The target was a RES domain-containing protein from Synechococcales.

Target sequence: MTLLHLGFRVCDRRHPFLWSSPGQRAGRWNRVGDQPVHYLASTPIVAWAEWIRHQEIHTPEDLAGVAAALWAVLIPVDWDQWELRAVSLPLEQVLSTSPEAQIDRLNLVDHLKQQGAQGLLAPTAALTESDSASPCVRVAHGQECQELLPLAAHVVLLWCAAEDLPGWCCVPEGRPGPELLPLVRREGMLLG

Starting minibinder: MKKTITTSKSGNVVIVPEGLSEETIELYLKVGKLIVEMLIEEGFYDREELEESYNNFKKELEK

All structures and effects on binding described here were computed by a predictive model, not measured.

## Mutant 1: L50F/S53A/F57A

L50F/S53A/F57A reduced predicted target engagement relative to the starting design, which remained the incumbent. In the binder's second helix, L50 had packed on target V171, S53 had hydrogen-bonded to the backbone of target E173, and F57 had covered target R13, C169 and P172. The alanines removed a hydroxyl and an aromatic ring, but the mutant could not be placed reliably, leaving the cause open.

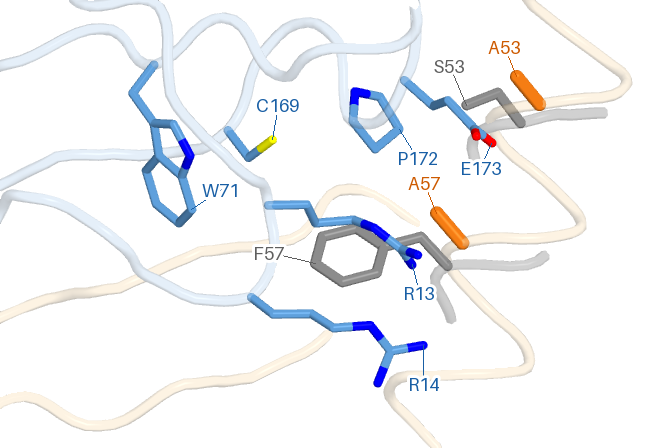
Binder edits F57A and S53A near target R13, C169, P172 and E173, with old side chains gray, new ones orange and target residues blue. The close-ups each come from a single predicted structure, whose polar contacts are dashed; the discussion ignores those that don't recur across predictions.

## Mutant 2: V31E/F57Y

All told, V31E/F57Y was predicted to bind more weakly than the incumbent. V31, in the binder's first helix, had rested against target V137. A charge there, or a hydroxyl on the ring at binder position 57, may have suited the packing poorly, but there was no dependable pose to check.

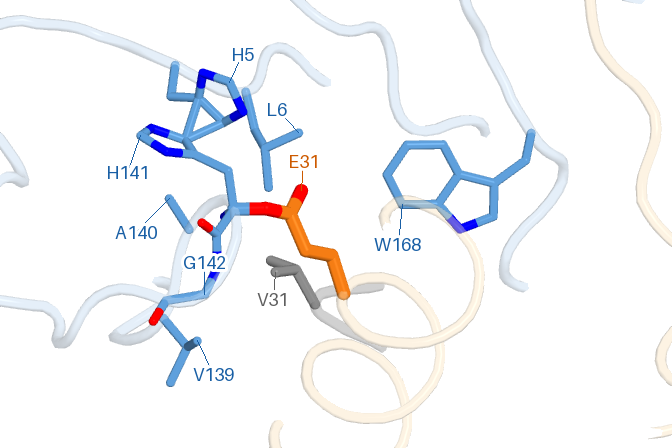
Binder edit V31E with target L6, V139 and W168.

## Mutant 3: L50F/L61T

The predicted outcome of L50F/L61T was a loss of binding. Binder L61, in the second helix, had only grazed target R14, while L50 had packed on target V171. The pose was again uncertain. Sharing L50F with the first mutant cast suspicion on that edit without isolating it.

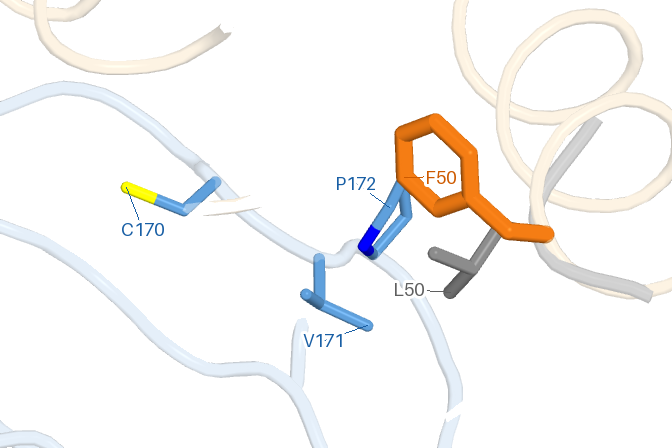
Binder edit L50F with target C170, V171 and P172.

## Mutant 4: G32K

G32K greatly improved predicted engagement and became the incumbent. Glycine in the binder's first helix had scarcely reached target W168, whereas lysine packed against it, as its long aliphatic stem allows. The pose also shifted: binder N12 met target P172 and binder E42 met target P44 and I45, while binder K3 and I15 lost contacts. The gain may have come from this reseating as much as from the local packing.

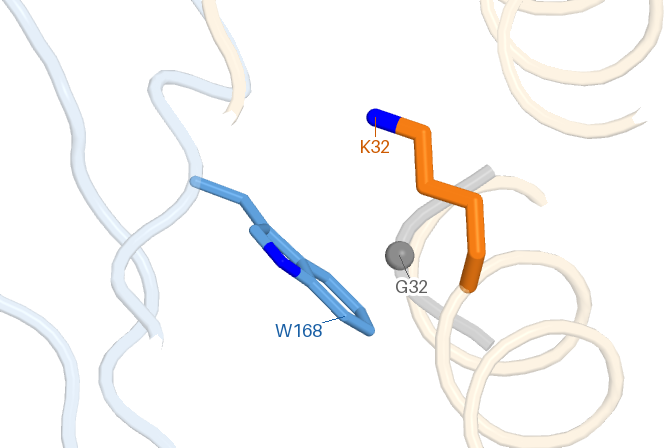
Binder edit G32K with target W168.

## Mutant 5: I15V/E42I/F44W

All told, I15V/E42I/F44W was expected to bind more strongly, and it became the incumbent. In the binder's second strand, V15 kept the backbone hydrogen bond to target G167 and traded target W71 for F17. At the end of the first helix, I42 replaced a charge with a hydrocarbon against target P44 and I45.

In the following loop, binder W44 retained the phenylalanine's packing on target I45, P176 and G177, added W48 and L180, and hydrogen-bonded to E179. An indole offers both a broader face and a hydrogen-bond donor, making it a plausible contributor, although no edit was isolated.

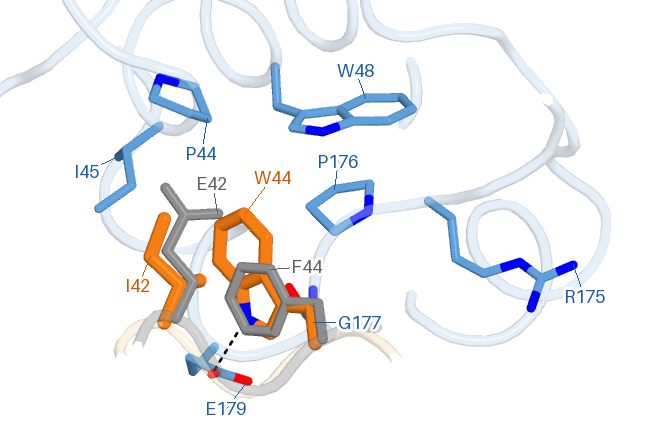
Binder edits F44W and E42I with target P44, I45, W48, P176 and E179.

## Mutant 6: S10F/L27W

The modelled outcome of S10F/L27W was a loss of binding. In the loop between the binder's strands, F10 packed on target P172, which serine had only brushed. In the first helix, W27 reached target L74 but gave up leucine's contacts with target L4 and V139. The bulky ring may have fitted that strand surface less well, though either edit could have been responsible.

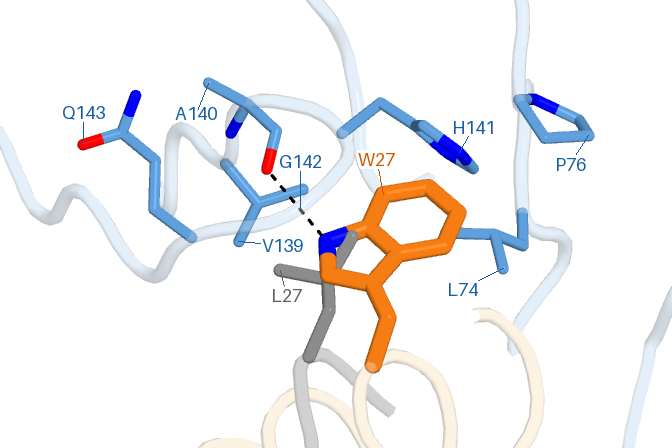
Binder edit L27W with target L74, P76 and V139.

## Mutant 7: L39I

L39I lowered predicted engagement relative to the incumbent. This first-helix side chain moved from target P44 to C170. Binder I35 lost target C170 and binder I42 lost target I45, despite new backbone hydrogen bonds from binder K32 and Y45 to target C169 and R175, respectively. Since the isomers are similarly hydrophobic, shape probably mattered: branching close to the backbone may have disturbed neighboring packing.

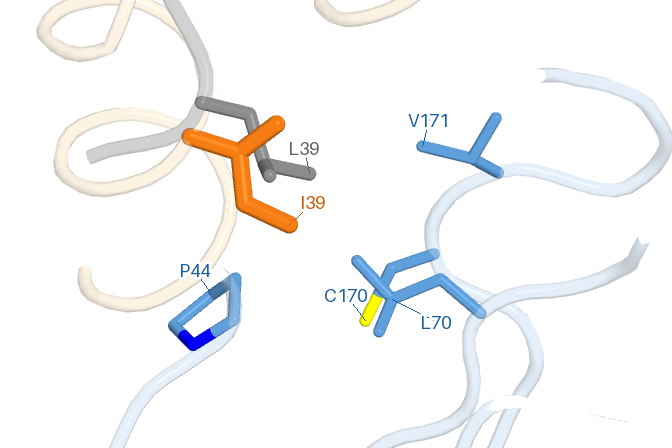
Binder edit L39I with target P44, L70, C170 and V171.

## Mutant 8: N12T/V14S/M38Q

All told, N12T/V14S/M38Q was predicted to bind more weakly. Binder T12, in the loop, packed on target P172, and S14, in the second strand, still touched target W168. Q38, in the first helix, kept target P44 but lost methionine's contact with P135. Polar groups at binder positions 14 and 38 may have been poor partners for these rings.

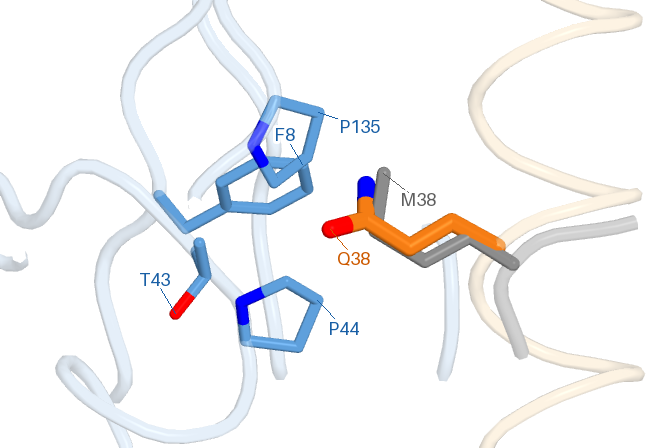
Binder edit M38Q with target F8, P44 and P135.

## Mutant 9: K9H/N12T

The predicted outcome of K9H/N12T was no real change in binding, and the incumbent stayed. Neither lysine nor histidine at binder loop position 9 made lasting contact. Binder T12 lost only asparagine's glancing touch on target C169 and P172, so little was at stake.

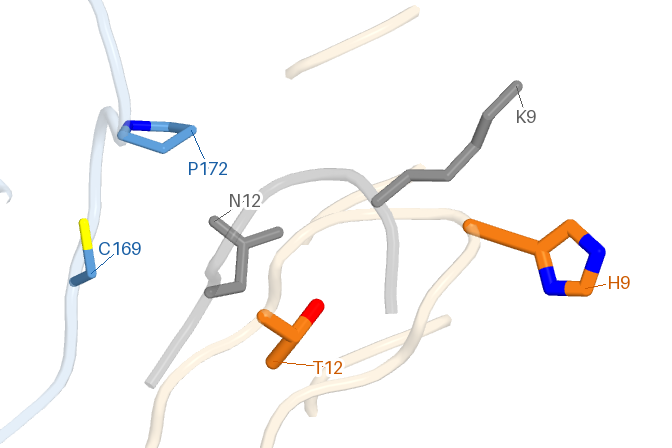
Binder edits N12T and K9H with target C169 and P172.

## Mutant 10: N12T

N12T alone left predicted engagement comparable to the incumbent's and was not kept. The loop threonine again had no steady target partner. This suggested that K9H had also been neutral, and that the loss in mutant 8 had come from V14S, M38Q or both.

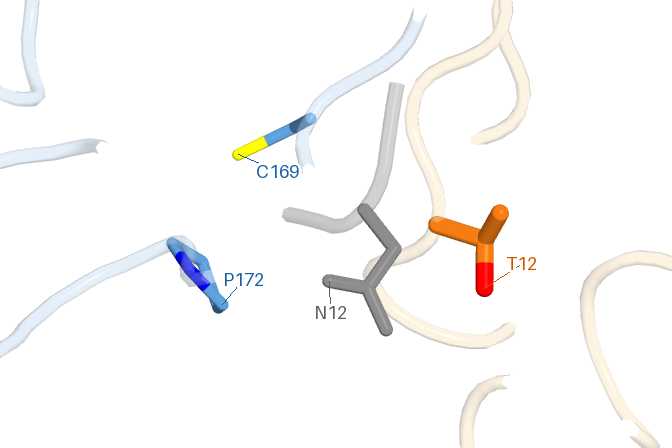
Binder edit N12T with target C169 and P172.

## Mutant 11: G11P/K32G

All told, G11P/K32G was predicted to bind more strongly, and it became the incumbent. Binder G11 had hovered near target C169 and P172; in a shifted pose, P11 packed on the target loop at R14, H15 and P16. Binder N12 also reached target P16, while binder V14, Y28 and the restored G32 lost their packing on target W168.

Proline may have stiffened the binder's loop while supplying a compact packing surface. The edits were not separated, but the once-helpful lysine was dispensable in this arrangement.

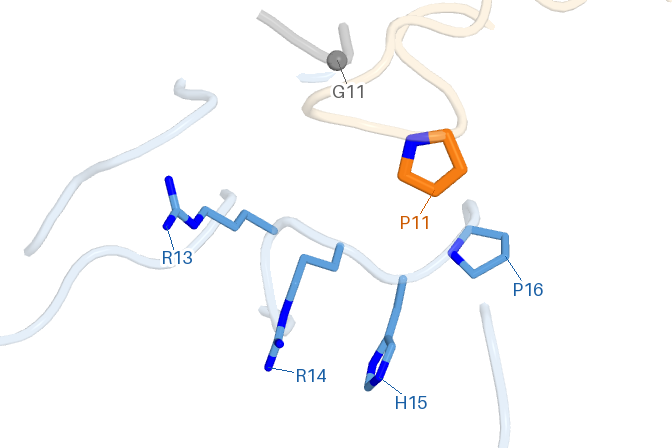
Binder edit G11P with target R13, R14, H15 and P16, the old binder laid onto the new pose.

## Mutant 12: L27K/I35M/W44G

The computed outcome of L27K/I35M/W44G was a large loss of binding. In the binder's first helix, K27 lost leucine's packing on target L4 and V139, while M35 retained isoleucine's partners, target L6, F8, A72 and W168. Binder G44 lost all of the loop tryptophan's contacts, and the pose shifted. Stripping hydrophobic contact from positions 27 and 44 was the likeliest explanation, though their shares were unknown.

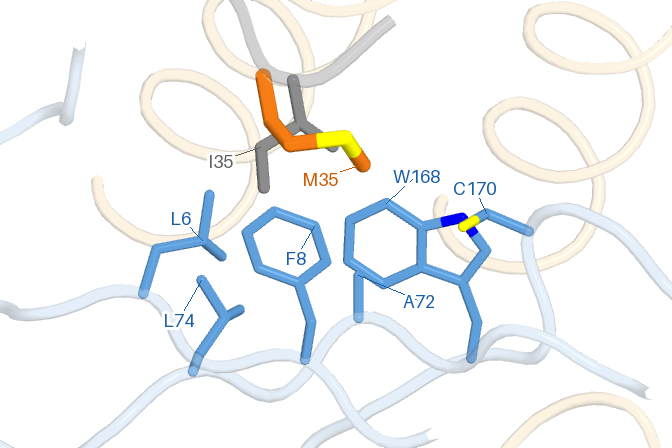
Binder edit I35M with target L6, F8, A72 and W168.

## Mutant 13: K30R

With K30R, predicted engagement was comparable to that of the incumbent, which stayed. Lysine in the binder's first helix had formed a salt bridge with target E144, which arginine hardly reached. Binder K2 also lost its hydrogen bond to target E163, and binder P11 lost target R14, while binder M38 gained target F8. The salt bridge apparently contributed little.

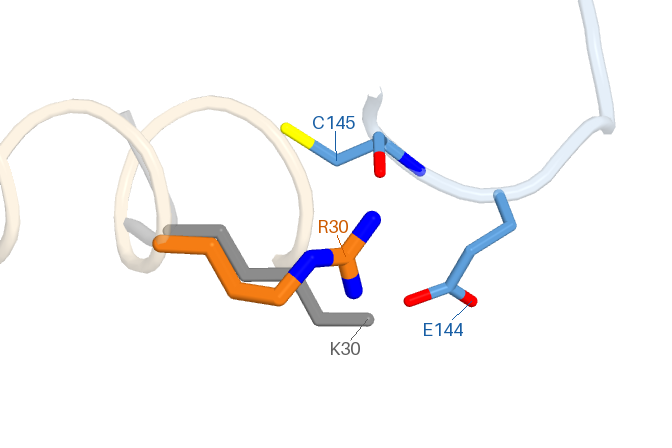
Binder edit K30R with target E144 and C145.

## Mutant 14: I35L/L50M

All told, I35L/L50M was expected to bind more weakly. In the binder's first helix, L35 kept target L6, F8 and W168 but exchanged A72 for C170. In the second, M50 packed on target C170 and V171, which leucine had only skimmed, and F57 lost target G167. Altered shape may have unsettled the helices, but the contacts gave no clear cause.

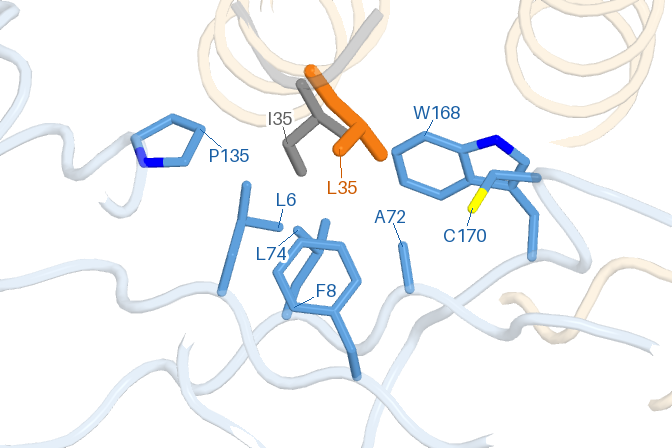
Binder edit I35L with target L6, F8, A72, W168 and C170.

## Mutant 15: L34R/I35F

The predicted outcome of L34R/I35F was a loss of binding. In the binder's first helix, R34 left target L148 for V137 and a salt bridge with E147. F35 kept isoleucine's partners and added target V73 and L74, but binder S53 lost its hydrogen bond to the backbone of target C169. Crowding by the ring or the loss of leucine's packing may have outweighed the additions.

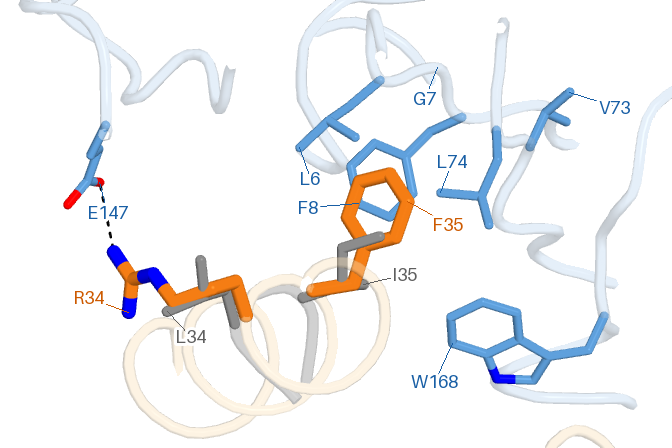
Binder edits I35F and L34R with target L6, F8, V73, L74, E147 and W168.

## Mutant 16: K30E/L34F

K30E/L34F left modelled engagement about level with the incumbent's and was not carried forward. In the binder's first helix, E30 lost the salt bridge to target E144, while F34 kept target L148 and added L6. The edits may have offset each other, but the result agreed with K30R in suggesting an expendable salt bridge.

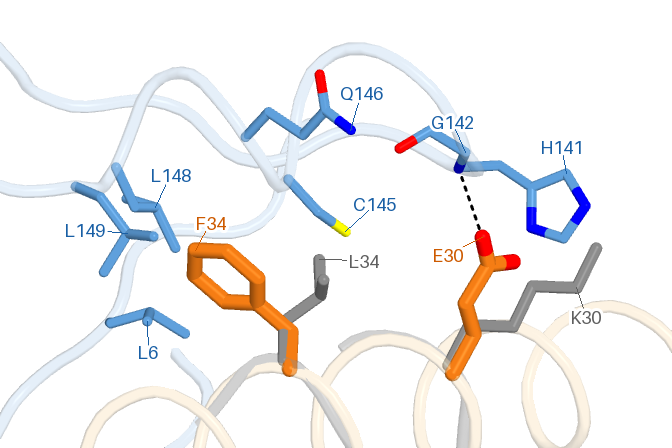
Binder edits L34F and K30E with target L6, C145 and L148.

## Mutant 17: L50F

All told, L50F alone was predicted to bind far more weakly than the incumbent. Both side chains at this second-helix position only grazed target C170 and V171. Distant contacts vanished, from binder K2 to target E163 and D164 and from binder P11 to target R14, but similar losses had been tolerated with K30R. The contacts thus did not explain the drop; the ring may have disrupted the binder's own packing.

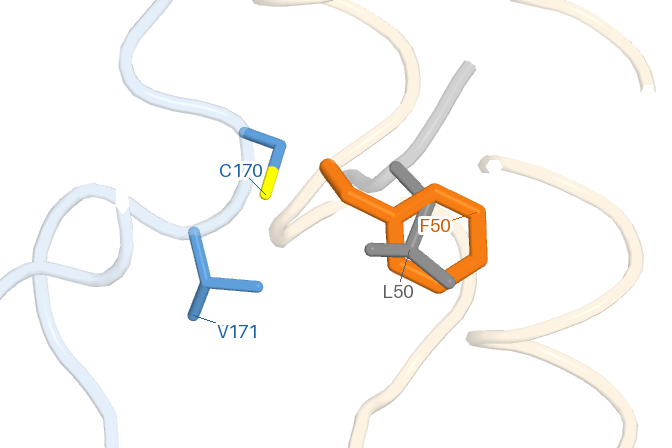
Binder edit L50F with target C170 and V171.

## The best design

Mutant 11 was the best overall, carrying G11P/I15V/E42I/F44W, with position 32 back to glycine. It had a confidently modelled interface and far stronger predicted binding than the start.

Final sequence: MKKTITTSKSPNVVVVPEGLSEETIELYLKVGKLIVEMLIEIGWYDREELEESYNNFKKELEK

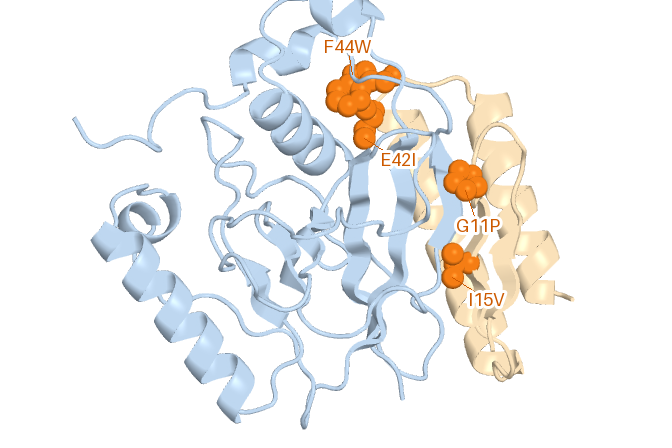
The final complex, with the target pale blue, the binder pale orange and side chains that differ from the start as orange spheres.

## What the target wanted

The predictions favored backbone pairing from binder V13 and V15 to target C169 and G167, beside a hydrophobic first helix. That helix placed aliphatic L27 and V31 on target L4 and V139, I35 on target L6, F8, A72 and W168, and M38, L39 and I42 on target P44. They also favored tryptophan at binder position 44 against target I45, W48, E179 and L180, and proline at 11 against target R14 to P16, although both arrived with other edits. In the binder's second helix, S53 supplied a hydroxyl to the backbone of target C169 and C170, and aromatic Y54 and F57 covered target W168.

The clearest edits to avoid were L50F and L39I, each unfavorable alone. Replacing binder L27 or I35, or making V14, V31, L34 or M38 polar, also accompanied predicted losses, but only in combinations. Binder positions 9, 12 and 30 tolerated the changes tried. Overall, the predictions favored well-fitted hydrophobic side chains over added bulk or salt bridges.